User: The target is the anaerobic ribonucleoside-triphosphate reductase-activating protein from Acholeplasma.

Target sequence: MSNTSTLKLRVNDFISDSIVDGFGLRFVVFTQGCNLRCPGCHNPSTHALDEGKLIELTEIRKKWKRNPLLHGITISGGEPFLQPEPVLELIKMAHEDGLDVNIYSGNTYETLKKKDCPFIHEILKEADILIDGPFIQQLKNLNLLWRGSSNQRIIDLKKTNLTQELVIIPDS

Starting minibinder: SILEKLKKKYGLSDKSVNLLVDVIKENPDLTFSDEDLDLAFKELARYSNPEDIERIAYQIVHYFKFYKR

Folding the sequences together gives this model.
């Protein structure tokens, strides 16, 4: 528990108040590092595993607490699941502050579920929404909310965990 | 005008502003304060690719339609 207060996340950037990165008004964390290298990726500066800044989770928490109008946080970037321990703790901190959590992954839910990592499994239990799947240029669709290509899904993790069946939120 | 002031503030092109204004006009029941427009222009300025700008304009208006207030 005391070790979690000193955990750091490798971060590319932040957006303090986004209306286009998930449900409602969001504080956005762009994590640094991605091993997927999707052609046409919207965040190419997030790919390098050794770039960005290591930032204490408590410092990230201080940033979002400046805006009481937030609906939640969005964890995006490169690939957040490459840093599962600090991401899990960040989710717990957001929930303590009354914020919901949307998280992106270039991996599918099914792929993440198969990984032998307890932190990843706990993220899938603790996060509220997962937006999964790689960006695929041939499936690009400009009418999709918060996604770039039609293979990507908005998954209600809370309902999925409750029902033990994948619950996909339809587009509107 | 407020639109010209915000365009200059965020370094947006006439084309980008016109795309957003067109999407706003598709939703005549929505009322945008100066603060709403500032937030909308700020978000739009994050993008430079024309396809992204069009997609983001729709997402901006979707936010004001379903989540603002």
């Amino acid at each position: 528990m005391s070790n979690t207060s000193t955990l750091k996340l490798r971060v590319n950037d932040f957006i303090s108040d986004s209306i286009v990165d998930g449900f409602g008004l969001r504080f956005v964390v762009f994590t640094q590092g991605c091993n997927l290298r999707c052609p046409g990726c919207h965040n190419p500066s997030t790919h390098a595993l050794d770039e960005g800044k290591l930032i204490e989770l408590t410092e990230i928490r201080k940033k979002w607490k400046r805006n009481p109008l937030l609906h939640g946080i969005t964890i995006s970037g490169g690939e957040p699941f490459l840093q599962p321990e600090p991401v899990l703790e960040l989710i717990k901190m957001a929930h303590e502050d009354g914020l919901d959590v949307n998280i992106y992954s270039g991996n599918t839910y099914e792929t993440l579920k198969k990984k032998d990592c307890p932190f990843i499994h706990e993220i899938l239990k603790e996060a509220d929404i997962l937006i999964d799947g790689p960006f695929i240029q041939q499936l690009k669709n400009l009418n999709l909310l918060w996604r770039g290509s039609s293979n990507q899904r908005i998954i209600d993790l809370k309902k999925t965990n409750l029902t033990q069946e994948l619950v996909i939120i339809p587009d509107s | 005008s407020i639109l010209e002031k915000l365009k200059k503030k965020y370094g947006l092109s006439d084309k980008s502003v016109n795309l957003l204004v067109d999407v706003i006009k598709e939703n005549p029941d929505l009322t945008f304060s100066d603060e709403d427009l500032d937030l909308a222009f700020k978000e739009l300025a994050r993008y430079s690719n024309p396809e992204d700008i069009e997609r983001i304009a729709y997402q901006i208006v979707h936010y004001f339609k379903f989540y603002k207030r």

Expert: All structures and binding changes here are computed predictions, not laboratory measurements.

User: Binder Glu43 touches target Ser18 and Ile19, hydrogen-bonding to the latter's backbone. Is binding worse or better with E43Y?

Expert: Much worse, as predicted. No reliable bound structure emerges, perhaps because the ring is too bulky against this target loop.

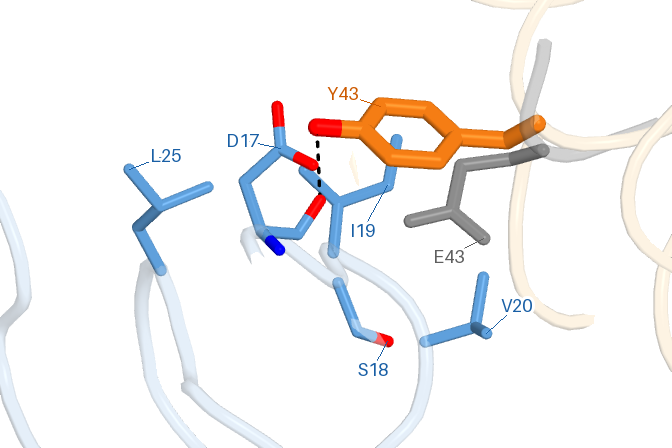
E43Y near target Ser18 and Ile19, with the old side chain gray, the new one orange and target residues blue. The close-ups each come from a single predicted structure, whose polar contacts are dashed; the text goes by what most predictions agree on, which may be fewer bonds.

User: Binder Leu39 touches target Ile19, while Arg46 and Glu51 form salt bridges with target Asp21 and Lys140. Should we expect improvement from L39Y/R46E/E51K?

Expert: No, expect a steep decline. The complex becomes uncertain; both charge reversals plausibly turn attraction into repulsion.

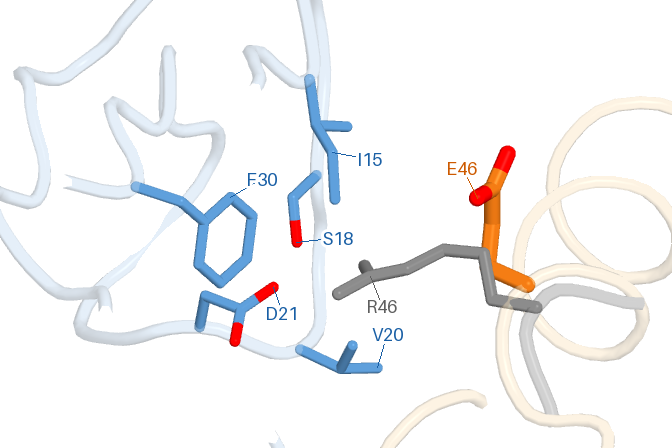
R46E overlaid on the earlier pose, near target Ser18 and Asp21.

User: Imagine N49D/R55M/Q59N. Binder Asn49 has no steady contact, Arg55 touches target Leu142, and Gln59 touches target Val20 and Trp146. How would affinity compare?

Expert: Far lower, in the prediction. Without a dependable pose, contacts cannot identify the cause. The starting sequence remains the working design.

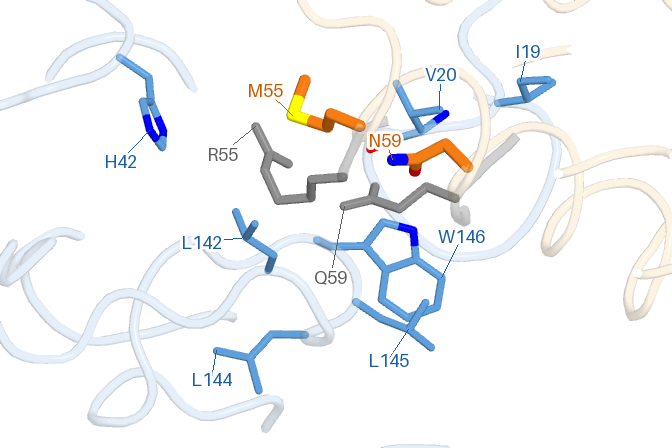
R55M/Q59N overlaid on the earlier pose, near target Val20, Leu142 and Trp146.

User: Binder Glu51 pairs with target Lys140, Glu54 grazes target Leu142, and Gln59 meets target Val20 and Trp146. How would you describe the impact of E51D/E54Q/Q59N?

Expert: Strongly positive, by prediction, making this the working design. Binder Asp51 keeps the salt bridge, Gln54 rests on target Leu142, and Asn59 hydrogen-bonds to the backbone of target Leu144 and Trp146. The shorter amide may fit that loop better, though no change is isolated and Q59N also appeared in the previous mutant.

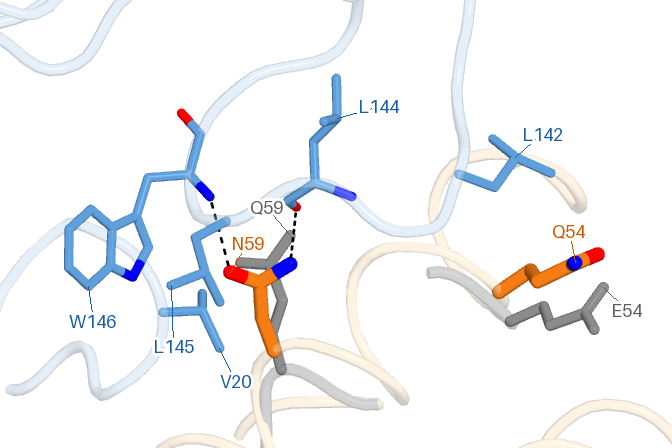
E54Q/Q59N beside target Leu142, Leu144 and Trp146.

User: Binder Glu43 now touches target Val20 and still bonds to target Ile19's backbone. Is binding lost with E43N?

Expert: No, a gain is predicted, and the change is kept. Binder Asn43 bonds to the backbone of both target Asp17 and Ile19. Unlike a carboxylate, an amide can donate hydrogen bonds, and it probably suits this acidic loop better.

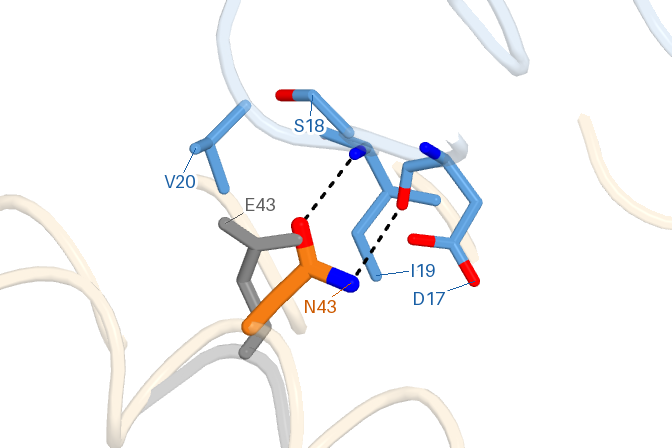
E43N beside target Asp17, Ser18 and Ile19.

User: Binder Asn43 makes those two bonds, Ile56 touches target Val20, and His62 touches target Leu145. What does N43Y/I56M/H62Y do to affinity?

Expert: It sharply lowers predicted affinity. Binder Met56 and Tyr62 keep those contacts, while Tyr43 bonds to target Asp17 but no longer to target Ile19. Tyrosine again looks ill-suited here, though the other changes may contribute.

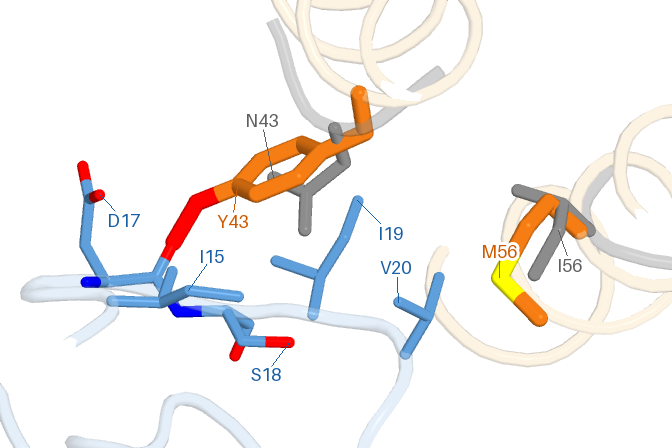
N43Y/I56M near target Asp17, Ile19 and Val20.

User: Binder Arg46 now pairs with target Asp17, Tyr47 bonds to target Asp21, and Tyr58 touches target Asn143 and Leu145. Is binding worse or better with R46E/Y47F/Y58M?

Expert: Far worse, as modelled, with no trustworthy pose. Placing glutamate near two target aspartates is a likely contributor.

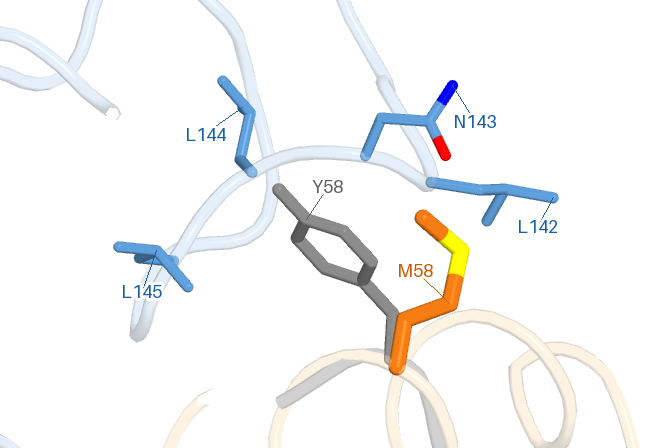
Y58M overlaid on the earlier pose, near target Asn143 and Leu145.

User: Binder Lys42 and Arg46 both pair with target Asp17, and Arg55 touches target Leu142 and Arg147. Should K42E/R46I/R55Y improve the binder?

Expert: No, expect a large decline. The binder cannot be placed reliably, plausibly because target Asp17 loses both positive partners and faces an acid instead.

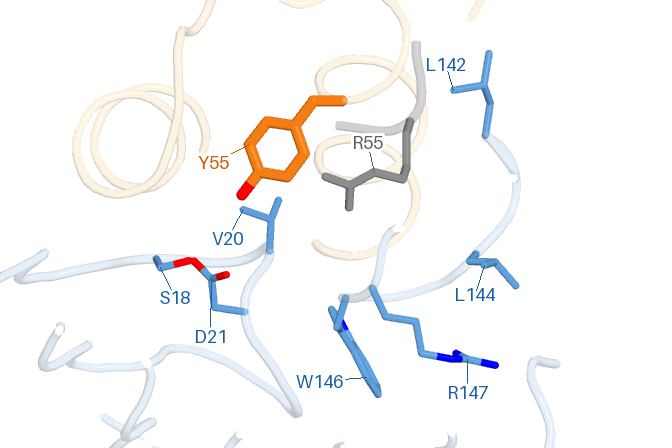
R55Y overlaid on the earlier pose, near target Leu142 and Arg147.

User: Binder Phe64 rests on target Ile19. If only F64V differed, how would affinity compare?

Expert: Predicted affinity is lower. Valine makes no steady target contact and is probably too short to cover that hydrophobic side chain.

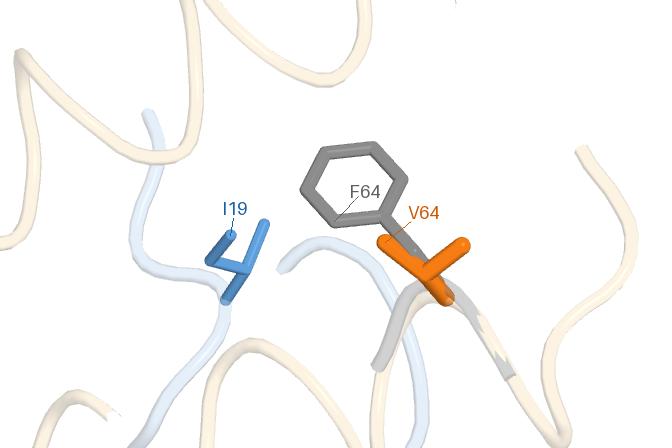
F64V beside target Ile19.

User: Binder Asn59 bonds to the backbone of target Leu144 and Trp146. What is the impact of N59D?

Expert: Negative, the prediction suggests. Aspartate keeps only the bond to target Trp146, and binder Tyr58 loses its contacts. A charged group unable to donate hydrogen bonds probably fits poorly here.

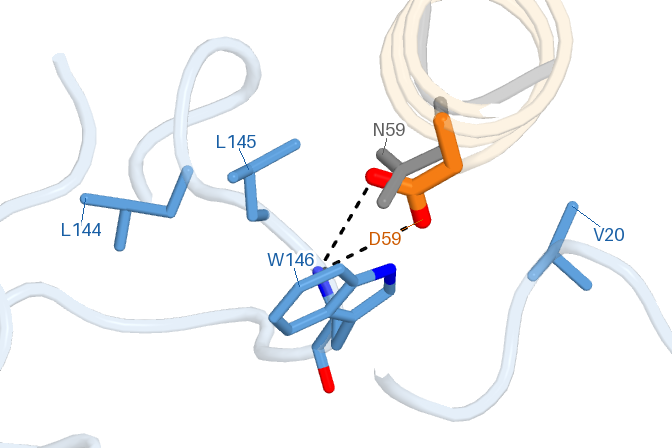
N59D beside target Leu144 and Trp146.

User: Binder Asp52 bonds to target His42, Ile56 touches target Val20, and Phe64 touches target Ile19. Is binding lost with D52S/I56Q/F64Y?

Expert: Yes, predicted binding falls steeply. Binder Ser52 only grazes target His42, while Gln56 and Tyr64 keep their contacts. The lost bond, or new polar groups against hydrophobic residues, could be responsible.

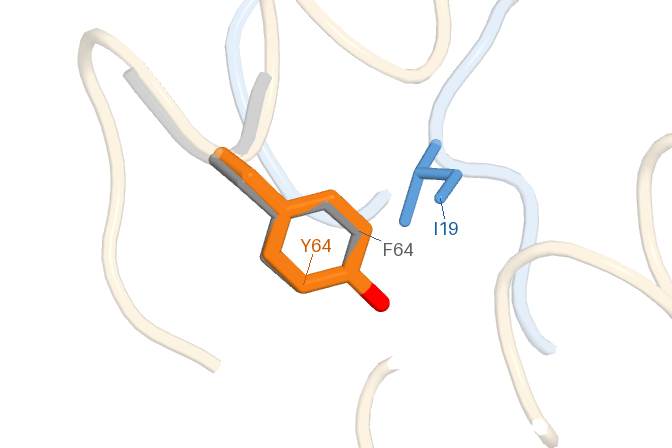
F64Y beside target Ile19.

User: Binder Glu26 has no steady contact, Tyr47 meets target Val20 and Asp21, and Tyr58 touches target Asn143 and Leu145. What does E26K/Y47F/Y58H do to affinity?

Expert: It raises predicted affinity, giving a new working design. Binder Lys26 stays clear of the target, Phe47 keeps only target Val20, and His58 only target Asn143. Binder Arg46 switches from target Asp17 to Asp21, which the deleted hydroxyl previously engaged. That may help, but the contacts don't clearly explain the gain.

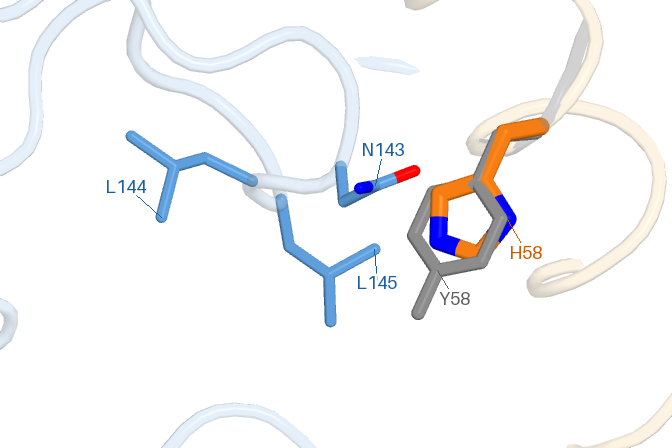
Y58H near target Asn143 and Leu145.

User: Binder Asn59 still makes both backbone bonds. Is binding worse or better with N59M?

Expert: Worse, as computed. Methionine lies against target Val20, Leu145 and Trp146 but makes neither bond, so packing alone seems a poor substitute for the short amide.

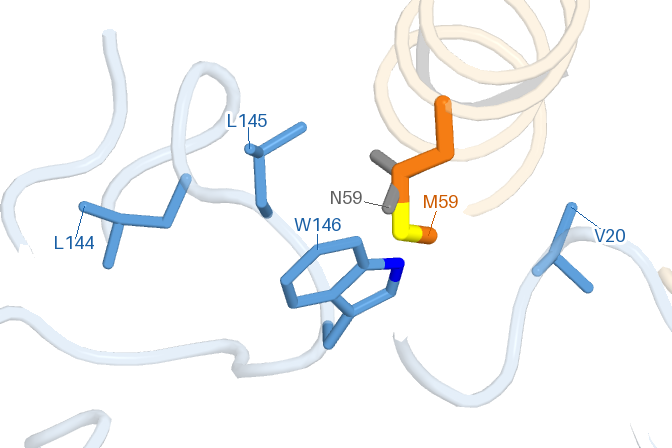
N59M among target Val20, Leu145 and Trp146.

User: Binder Lys15 has no steady contact, Arg55 touches target Leu142, Arg147 and Gly148, and Ile56 touches target Val20. Should we expect improvement from K15E/R55M/I56A?

Expert: No, expect no meaningful change, so the working design stands. Binder Glu15 remains out of contact, Met55 keeps target Arg147 and Gly148, and Ala56 only brushes target Val20. Arginine's charge appears dispensable here.

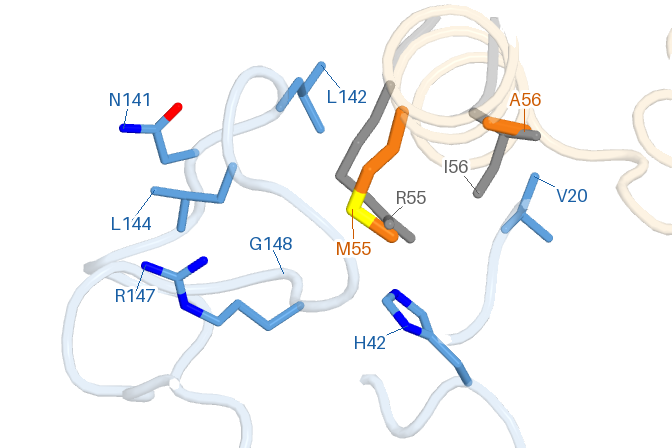
R55M/I56A near target Val20, Arg147 and Gly148.

User: Imagine I56A alone, trimming that contact with target Val20. How would affinity compare?

Expert: Predicted affinity is comparable, and the change is not kept. Binder Ile60 now reaches target Val20, perhaps compensating. The bonds from binder Asp52 to target His42 and binder Asn59 to target Leu144 disappear, so neither seems essential by itself.

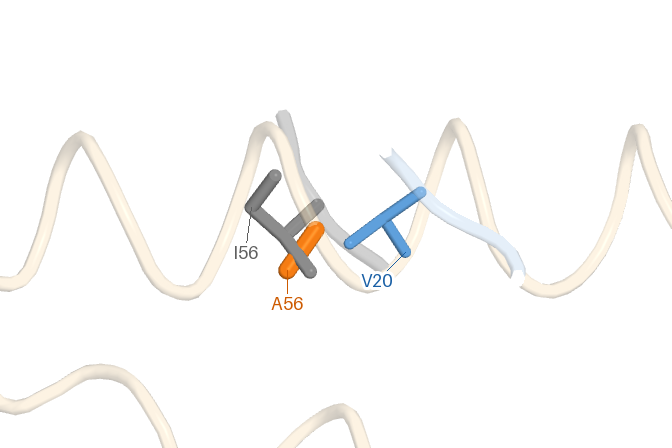
I56A beside target Val20.

User: Binder Phe47 and Ile56 touch target Val20, and Tyr63 spans target Ile19, Gly24 and Leu25. How would you describe the impact of F47L/I56V/Y63I?

Expert: Strongly negative, by prediction, with no reliable complex. Since binder position 56 tolerates alanine, losing one or both aromatic rings is the likelier cause.

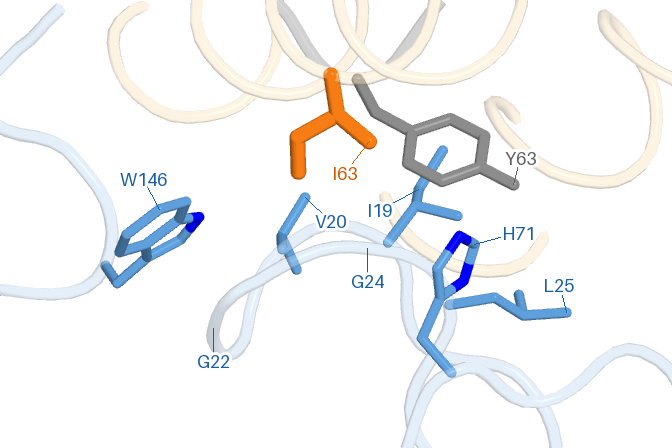
Y63I overlaid on the earlier pose, near target Ile19, Gly24 and Leu25.

User: Which design is best overall?

Expert: The working design, carrying E26K/E43N/Y47F/E51D/E54Q/Y58H/Q59N. It has a confidently modelled interface and is predicted to bind far better than the start.

Final sequence: SILEKLKKKYGLSDKSVNLLVDVIKKNPDLTFSDEDLDLAFKNLARFSNPDDIQRIAHNIVHYFKFYKR

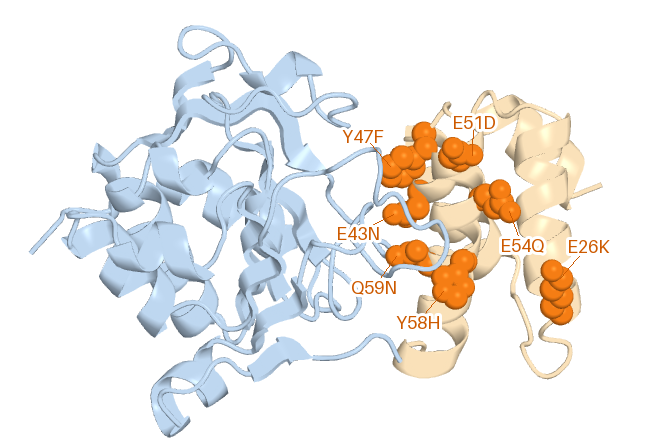
The final complex, target pale blue and binder pale orange, with side chains that differ from the start as orange spheres.

User: What does this target want from a binder?

Expert: The predictions favor short, neutral amides facing two target loops: binder Asn43 against the backbone of target Asp17 and Ile19, and binder Asn59 against that of target Leu144 and Trp146. They also favor hydrophobic cover for target Ile19 and Val20, most clearly from binder Phe64, and probably from Tyr63 and Phe47.

Complementary charges appear useful, though only mutants with several changes support this: binder Lys42 and Arg46 facing target Asp17 and Asp21, and binder Asp51 facing target Lys140. Binder positions 55 and 56 allow some latitude.

On the binder, the predictions argue against tyrosine at 43, aspartate or methionine at 59, valine at 64 and, less certainly, charge reversals at 42, 46 or 51.